A nanobody on a winged helix domain: reading an interface one substitution at a time

Our target is a winged helix-turn-helix domain-containing protein from Bacillota, a fold best known for binding DNA. Our binder is a nanobody, a single antibody domain that reaches its target mostly through three loops, CDR1, CDR2 and CDR3. Structures and outcomes alike are computed here; nothing has been measured. Numbering simply runs sequentially along each chain.

The target sequence is: MLNESRAELIKDGKSIGLSAKELKILSLFAHNQNQIISKEKLWDKVWGEDYVGFDNTIMVHIRKVREKLEDNPSKPEYILTIKGLGYKLAVKED

The starting nanobody is: QVQLVETGGGLVQPGGSLRLSCTASGFTGNLFLATWYRQAPGKQRELVAVIIGGRGKTNYTDSVRGRFTISRDNTKNMVYLQMNSLKPEDTAVYYCNVVGADSWGQGTQVTVSS

The predicted pose of the binder on its target:
């Protein structure tokens, strides 16, 4: 749908796109800024169906989002893992 | 439901300036990832400028770098594009995007004509 075409970034001078699932993940975080989103909530809101491959699917998609969004995906600044609890979009004002 | 409304377009001579505004109605929180796109007749929509993060890091395509400035006001749910030194090739419909919005707005027409 149209949301996919609205989700591009400029990285290293080039436009890169986000997939539909990546955009849905970011949209969920954008509406829950600075709040921990549990893996269960993330799954329910983004995939919303059976739990087959639950942990692996979430982890793969978070990695893909970080690869596109973060300057250094190995030391993320925006999409943070909160050990034992879930993930958080960190928004710090200057 | 978050809706986007672009304003500020118009007819301007080469070398002129325009400031575009985008209202993200219904959005709450920081406009964490906002972009401006443009689409000229017969061409694909292309990314123009990005502002990301709480600190507001910006990036631009080469064709507009140094001439256009993206900015935002989170308290007003507004994203802006200041366009200086406009050229005929900047003629397009301009669209904003904010992550969390549900659809495109109508866009705002910018025409740069000698």
């Amino acid at each position: 749908m149209l949301n996919e075409s609205r989700a591009e970034l400029i990285k290293d001078g080039k436009s890169i796109g986000l997939s539909a699932k990546e955009l849905k993940i970011l949209s969920l975080f954008a509406h829950n800024q600075n709040q921990i989103i549990s893996k269960e909530k993330l799954w329910d809101k983004v995939w919303g169906e059976d739990y087959v491959g639950f942990d692996n699917t979430i982890m793969v998609h978070i990695r893909k989002v970080r690869e596109k969004l973060e300057d250094n995906p190995s030391k993320p600044e925006y999409i943070l893992t909160i050990k034992g609890l879930g993930y958080k979009l960190a928004v710090k004002e200057d | 439901q978050v809706q986007l409304v672009e304003t500020g377009g118009g007819l301007v001579q080469p070398g002129g300036s325009l400031r575009l505004s985008c209202t993200a109605s219904g959005f709450t929180g920081n406009l964490f990832l906002a972009t401006w796109y443009r689409q000229a007749p017969g061409k694909q929509r292309e990314l123009v400028a990005v502002i990301i993060g709480g600190r507001g890091k910006t990036n631009y395509t080469d064709s507009v770098r140094g001439r256009f400035t993206i900015s935002r006001d989170n308290t007003k749910n507004m994203v802006y594009l200041q366009m200086n030194s406009l050229k005929p090739e900047d003629t397009a419909v301009y669209y904003c995007n904010v992550v969390g919005a549900d659809s495109w707005g109508q866009g705002t027409q910018v025409t740069v004509s000698s």

Let's look at how the starting design is modelled to sit. In CDR1, the binder's F32 rests among the target's L69, Y78, L89 and V91, L33 lies against L9, F27 meets H31, and N30 contacts V91 while its backbone hydrogen-bonds to Q33. In CDR2, V50 and N59 pack against I10, I52 covers L69 and Y78, and K57 forms a salt bridge with D71. R55 lies against D94 but has the like-charged K92 close by. In CDR3, V99 meets L26, N97 contacts R6, and the backbones of G100 and A101 hydrogen-bond to H31 and R6. From the framework, Y37, L47 and W104 reach the strand and loop around R6, E8 and I10. This design is our first reference, and each variant is compared with the best design so far.

We begin with G54K, R55K, K57R and G100N together. Under these four substitutions, predicted affinity for the target goes down, and by a large margin, so the reference stays. Three positions are in CDR2, where R55 and K57 face D94 and D71, and G100 is the CDR3 residue whose backbone bonds to H31. The model cannot place this variant reliably, so we have no new contacts to read. Two glycines become bulkier side chains, which may be hard to fit, but four changes at once leave the blame unassigned.

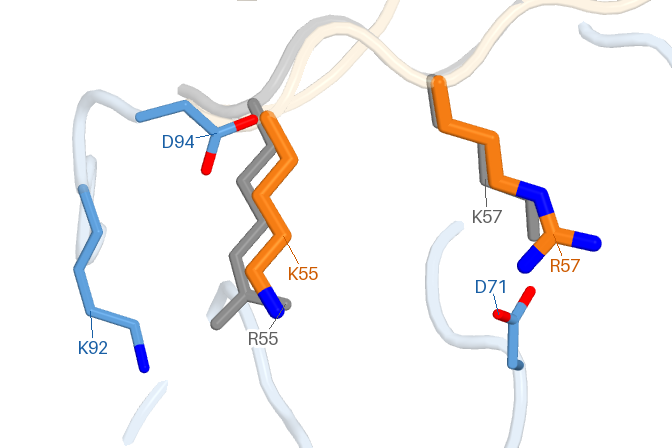
R55K and K57R near the target's D71, K92 and D94, with the variant laid onto the earlier design's pose; old side chains are gray, new ones orange, target residues blue. Throughout, dashed lines are the polar contacts of just the one model drawn; the text goes by what most predictions agree on, which may be fewer bonds.

Next come G29L, F32R, G54A and D102L. The model suggests that this set leaves affinity for the target lower than before, and the reference is unchanged. F32 is the one with a substantial footprint, on L69, Y78, L89 and V91; the other three make only slight contacts. Again there is no dependable pose. Putting a charged arginine where an aromatic ring met a largely nonpolar patch is a plausible cause, though the other three substitutions could contribute.

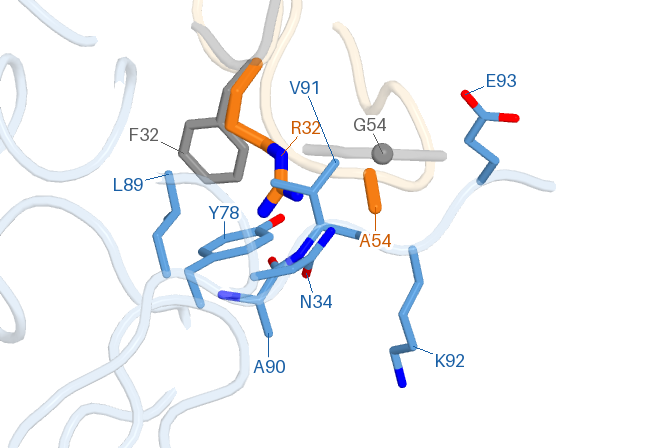
F32R and G54A, laid onto the earlier design's pose, with target residues including Y78, L89, V91 and K92.

Now two neighbours in CDR2, V50D and I52K. The V50D, I52K variant, set against the reference, is predicted to be a stronger binder of the target, and it becomes the new reference. V50 only packed against I10; D50 keeps that packing and its side chain adds a hydrogen bond to I10's backbone. I52 covered L69 and Y78; K52 stays on Y78, hydrogen-bonds to the backbone of L69 and forms a salt bridge with D71. Elsewhere, N30 gains a hydrogen bond to E93, while A101 loses its backbone bond to R6. The likely gain is polar and charged partnerships added where there was only packing, but the pair came together, so we can't divide the credit.

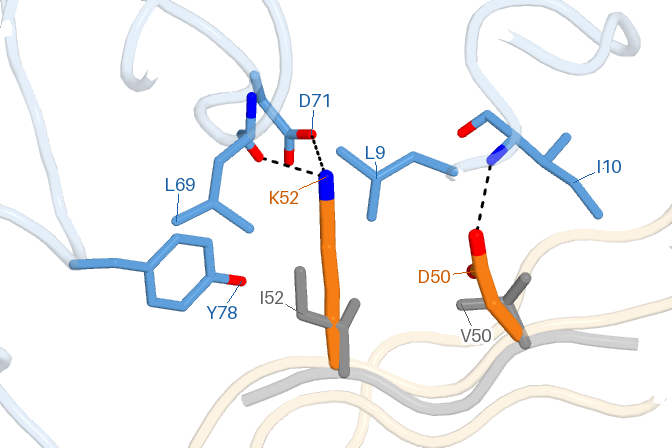
V50D and I52K beside the target's L9, I10, L69, D71 and Y78.

On that design we try L33I in CDR1 with V99H in CDR3. Swapped into the reference, this pair is predicted to impair binding to the target badly, and it is dropped. L33 sat against L9, and V99 against L26. The variant has no pose we can trust, so what replaces those contacts is unknown. Histidine is more polar than valine and may suit L26 less well; whether that or the reshaped side chain at 33 matters more is open.

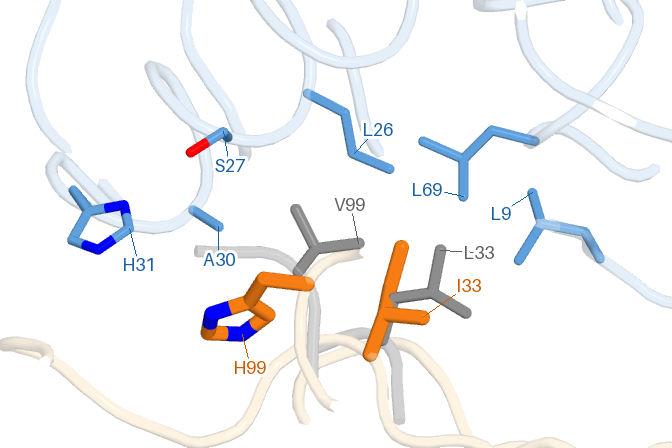
L33I and V99H near target residues including L9, L26 and H31.

K52I comes next, together with D102S in CDR3. Under K52I and D102S, predicted affinity for the target holds steady, and the reference is kept. I52 gives up the salt bridge with D71 and the bond to L69's backbone, but packs on both L69 and Y78. D102 had only glancing contact with M1 and N3, and S102 has none that lasts. Perhaps nonpolar packing makes up for the lost charge pairing at position 52, at least in this company.

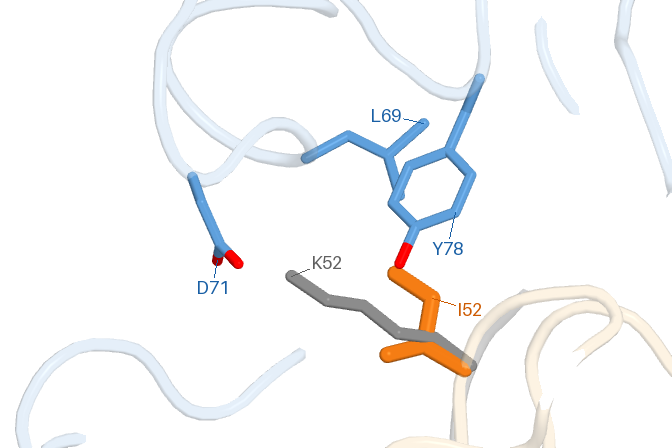
K52I beside the target's L69, D71 and Y78.

Now a single substitution at the start of CDR1, F27E. The model suggests that F27E leaves affinity for the target lower than before, so F27 stays. The phenylalanine packed against H31, while glutamate only grazes it. Y37 also loses its hydrogen bond to R6's backbone, although W104 picks up contact with E4. A charged side chain seems a poor replacement for a nonpolar one at this spot.

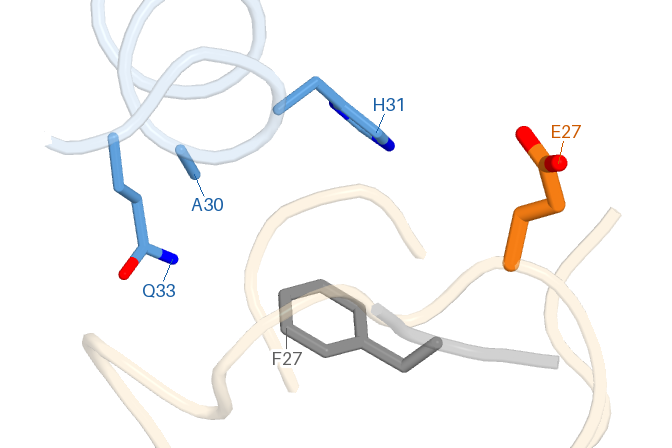
F27E near the target's A30, H31 and Q33.

T35S is a quiet change at the end of CDR1. The T35S variant, set against the reference, is predicted to be a stronger binder of the target, and we carry it forward. T35 merely brushed E8, and S35 has no steady contact with the target at all. Serine is slightly smaller, but the contacts don't explain the gain, and we should leave it there.

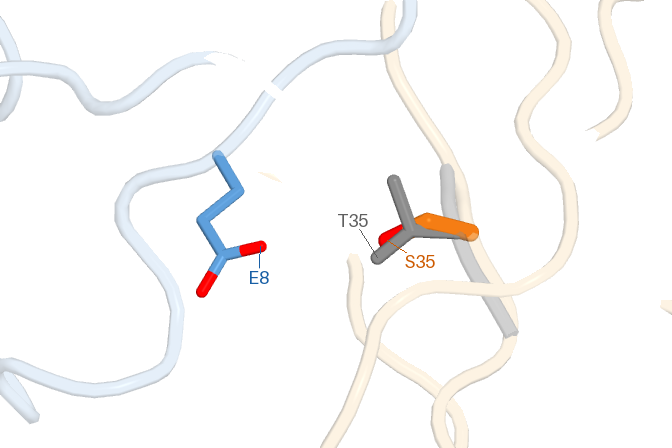
T35S near the target's E8.

Four substitutions follow: N30I, D50V, K52I and A101S. Swapped into the reference, they are predicted to impair binding to the target, and the reference stands. I30 keeps its backbone bond to Q33 and its packing on V91, but the side-chain bond to E93 becomes mere packing. V50 loses the bond to I10's backbone, and I52 loses both the D71 salt bridge and the bond to L69's backbone. S101 does regain a backbone bond to R6, and Y37 gains contacts with S5. The loss of several polar links at once may outweigh those gains, though no single substitution can be blamed.

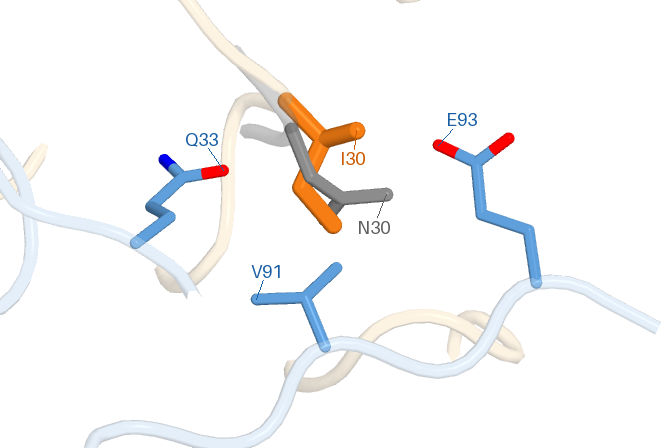
N30I beside the target's Q33, V91 and E93.

Another group of four: F27V, N30I, N97T and A101L. Under these substitutions, predicted affinity for the target goes up, and this becomes the reference. V27 gives up the light touches F27 still had on A30, H31 and Q33. I30 loses the bond to E93 but keeps V91 and its backbone bond to Q33, and the backbone of T28 now bonds to Q33 as well. Positions 97 and 101 have no steady target contact before or after. A nonpolar side chain facing V91 is reasonable chemistry, but the gain belongs to the group.

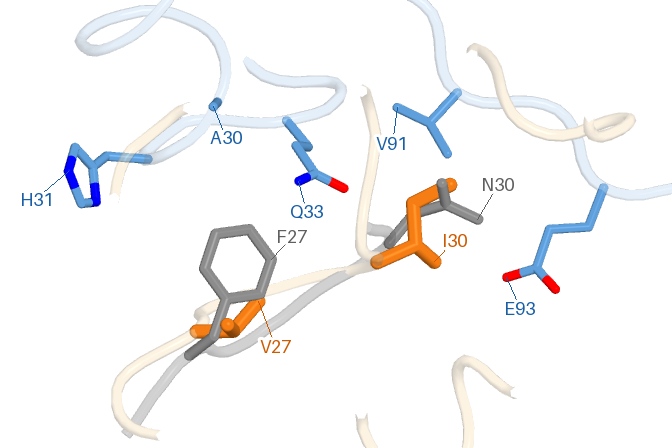
F27V and N30I near the target's A30, H31, Q33, V91 and E93.

Back to the centre of CDR1, with F32L alone. The model suggests that F32L leaves affinity for the target far lower than before, and F32 is retained. Phenylalanine spans L69, Y78, L89 and V91; leucine reaches only A30 and L89. The bond from T28 to Q33, the packing of L33 on L9 and the salt bridge from K52 to D71 disappear too. Leucine is nonpolar as well, so the likely shortfall is the size and aromatic surface of the ring.

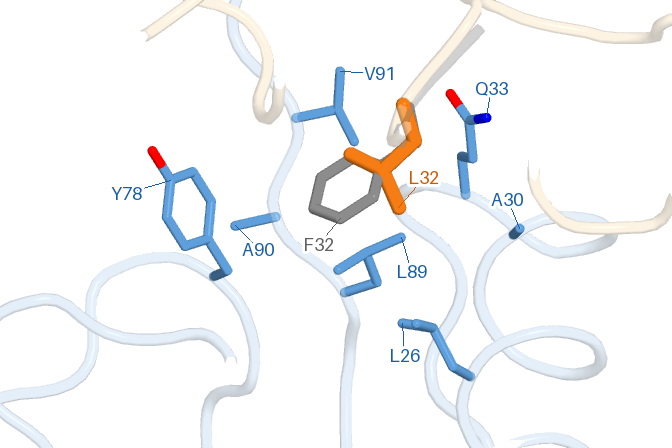
F32L among target residues including A30, Y78, L89 and V91.

Then I30N, D50V, T97N and D102S. The variant with these four substitutions, set against the reference, is predicted to be a weaker binder of the target, and is not adopted. N30 recovers its hydrogen bond to E93, but V50 loses the one to I10's backbone, and T28 loses Q33. R55 trades a salt bridge with E77 for one with D94. N97 just grazes R6, and S102 touches nothing steadily. The lost bond at position 50 may contribute, but this group doesn't isolate it.

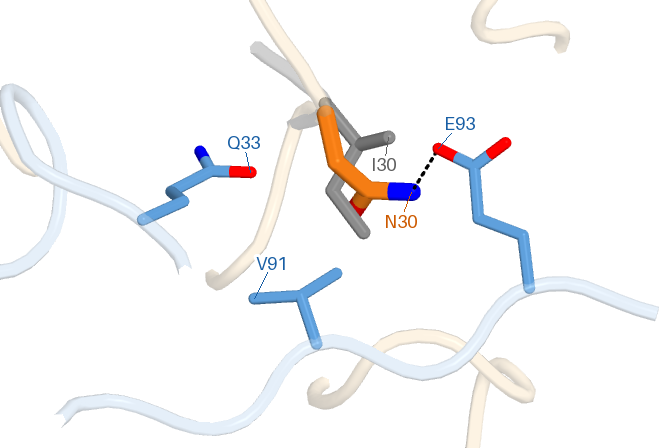
I30N beside the target's Q33, V91 and E93.

One of those can be seen by itself: T97N. Swapped into the reference, T97N is not predicted to alter binding to the target, and the reference keeps T97. Neither side chain holds a steady contact with the target, which fits the flat result.

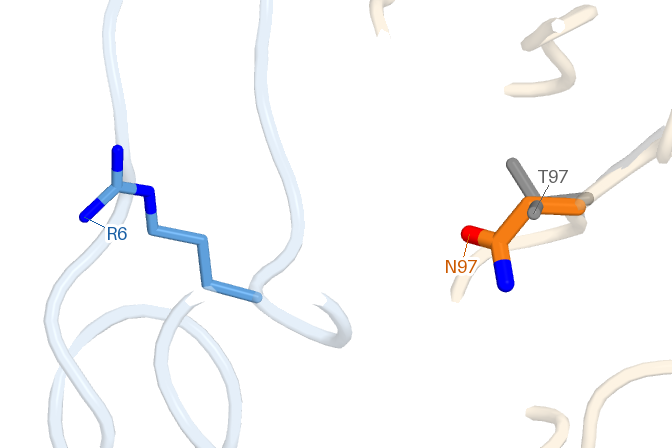
T97N near the target's R6.

F32R returns, now with D50H, G53N and L101V. Under this set, predicted affinity for the target goes down sharply, and the reference remains. F32 holds its nonpolar patch, D50 bonds to I10's backbone, G53 grazes Y78, and L101 has no steady contact. The variant's pose is too uncertain to interpret. Charge in place of the ring at 32 is again a reasonable suspect, but not an isolated one.

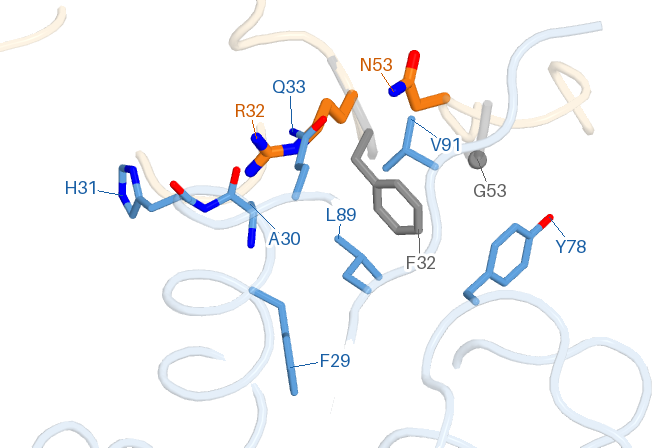
F32R and G53N, laid onto the earlier design's pose, with target residues including H31, Y78, L89 and V91.

CDR2 is reworked more broadly with D50V, K52I and R55L, alongside D102S. The model suggests that this combination leaves affinity for the target lower than before, so it goes no further. V50 and I52 keep their packing but lose their side-chain hydrogen bonds, and the salt bridges from K52 to D71 and from R55 to E77 both go. L55 retains the backbone bond to K92 and packs on E93 and D94; S102 gains a backbone bond to S5. Removing two positive charges that face acidic residues probably costs something, though the four substitutions aren't separated.

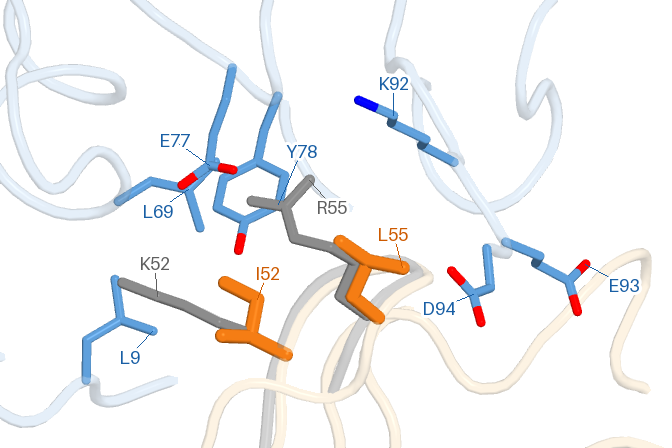
K52I and R55L near target residues including L69, E77, K92 and D94.

G53Y is tested alone. The G53Y variant, set against the reference, is predicted to be a much weaker binder of the target, and G53 stays. Glycine barely met Y78. Tyrosine makes far more contact: a backbone bond to Y78, side-chain bonds to E93 and K92's backbone, and packing on V91, K92 and E93. Yet T28 loses Q33, K52 loses D71, and R55 loses E77. The bulky ring may be disturbing a network that already worked; added contact is no guarantee of a better prediction.

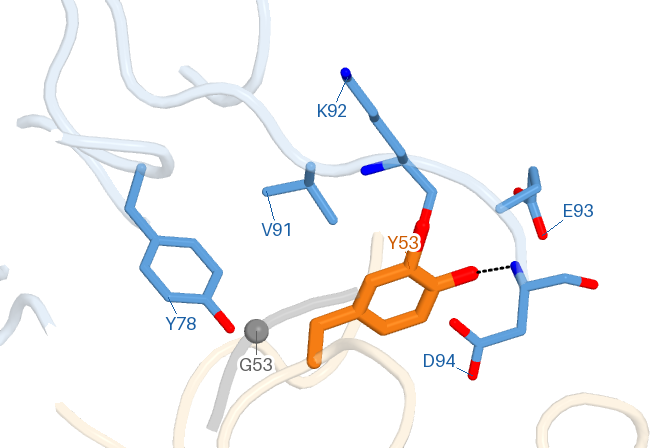
G53Y among the target's Y78, V91, K92, E93 and D94.

At position 50 we now try D50M. Swapped into the reference, D50M is not predicted to alter binding to the target, and D50 is kept. Methionine gives up the bond to I10's backbone but packs on both L9 and I10. D62 gains contact with G13, while R55 loses its salt bridge with E77. A longer nonpolar side chain may be compensating for the missing hydrogen bond.

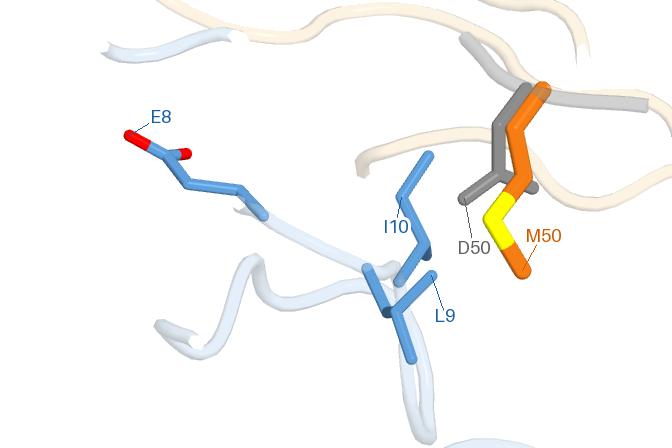
D50M beside the target's E8, L9 and I10.

F32I comes with L101M. Under these two substitutions, predicted affinity for the target goes down by a large margin, and the reference holds. I32 reaches A30 and L89 but not L69, Y78 or V91. K52 loses D71 and Y78, and G100 loses its backbone bond to H31. Position 101 has no steady contact either way, so the smaller, non-aromatic side chain at 32 is the likelier cause.

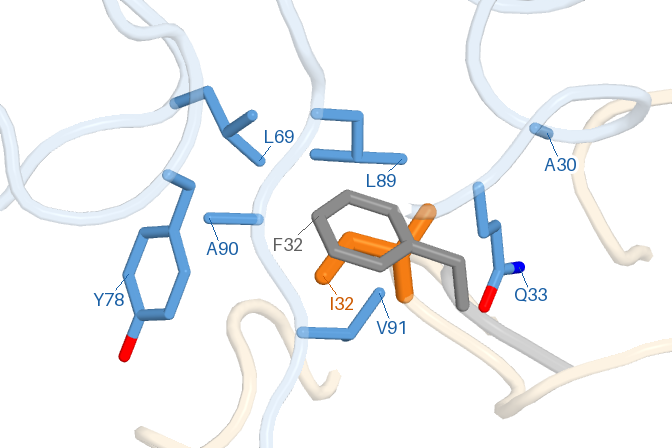
F32I among target residues including A30, L69, Y78, L89 and V91.

D50S is paired with D102K. The model suggests that this pair leaves affinity for the target far lower than before, and neither is kept. D50 had its bond and packing at I10, while D102 had no steady contact. With no reliable pose, the contacts don't tell us which substitution does the damage.

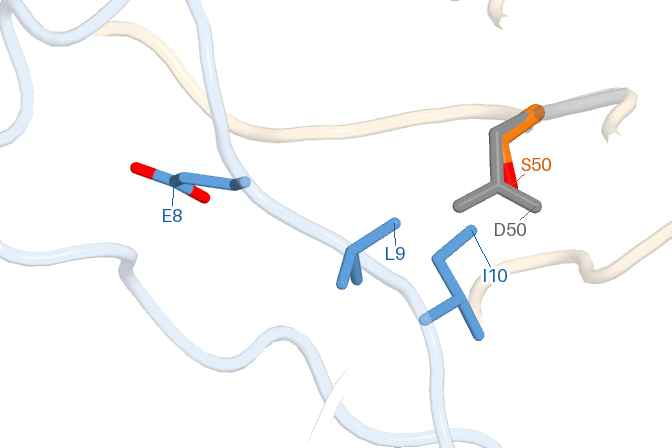
D50S, laid onto the earlier design's pose, beside the target's E8, L9 and I10.

G29A and L33I are both in CDR1. The variant carrying them, set against the reference, is predicted to be a much weaker binder of the target, and the reference is unchanged. G29 only skims Q33, whereas L33 packs on L9. The pose is again unreliable, so the cause can't be pinned to either position.

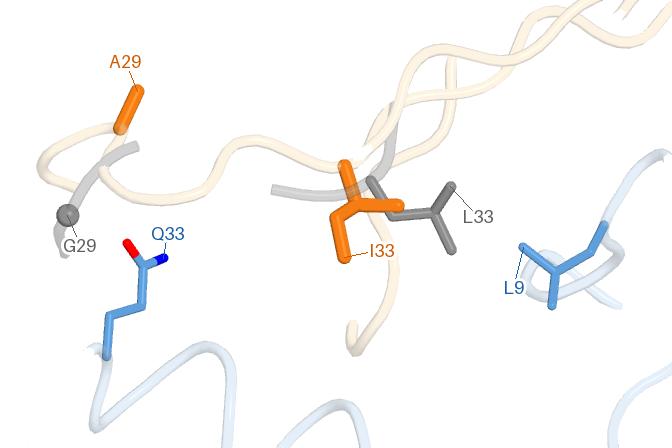
G29A and L33I, laid onto the earlier design's pose, near the target's L9 and Q33.

The best design overall is therefore the one carrying F27V, N30I, T35S, V50D, I52K, N97T and A101L, predicted to bind far better than the start: QVQLVETGGGLVQPGGSLRLSCTASGVTGILFLASWYRQAPGKQRELVADIKGGRGKTNYTDSVRGRFTISRDNTKNMVYLQMNSLKPEDTAVYYCTVVGLDSWGQGTQVTVSS

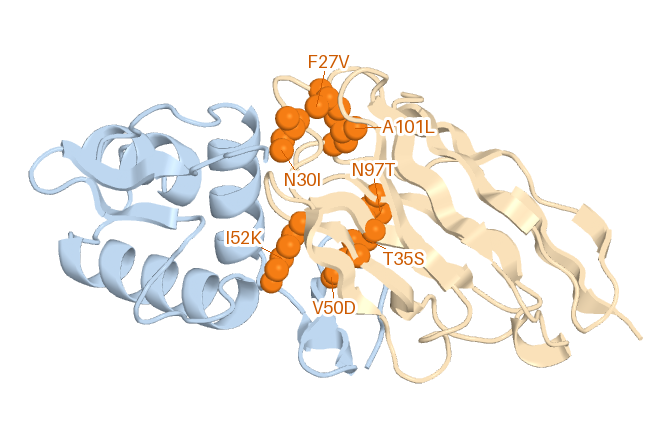
The whole final complex, with the target in pale blue, the binder in pale orange, and the side chains that differ from the start as orange spheres.

So what does this target want from a binder, as far as the predictions go? Most clearly, they favor a phenylalanine at 32, set among L69, Y78, L89 and V91. Leucine alone fares far worse, and isoleucine and arginine also lose in company. Beside it, they favor keeping L33 against L9, though isoleucine was only ever tried with a partner.

In CDR2, position 50 should engage I10: aspartate through a hydrogen bond and methionine through packing come out level, while valine, serine and histidine appear only in losing combinations. At 52, lysine can pair with D71, but isoleucine matches it in one pairing, so the charge isn't strictly required. Positive side chains at 55 and 57 have acidic partners in E77, D94 and D71, and keeping them looks sensible, if not proven singly. Position 53 favors glycine over tyrosine, whatever extra contacts the ring makes.

At the edge of CDR1, avoid glutamate at 27; valine there and isoleucine at 30 belong to a winning group, without individual credit. Serine at 35 is favored for reasons the contacts don't show, and 97 accepts asparagine or threonine equally. In CDR3, V99 on L26 and G100 near H31 are best left alone, since changes there lost only in combinations. Above all, the predictions favor protecting the aromatic anchor and the polar network around it before adding bulk.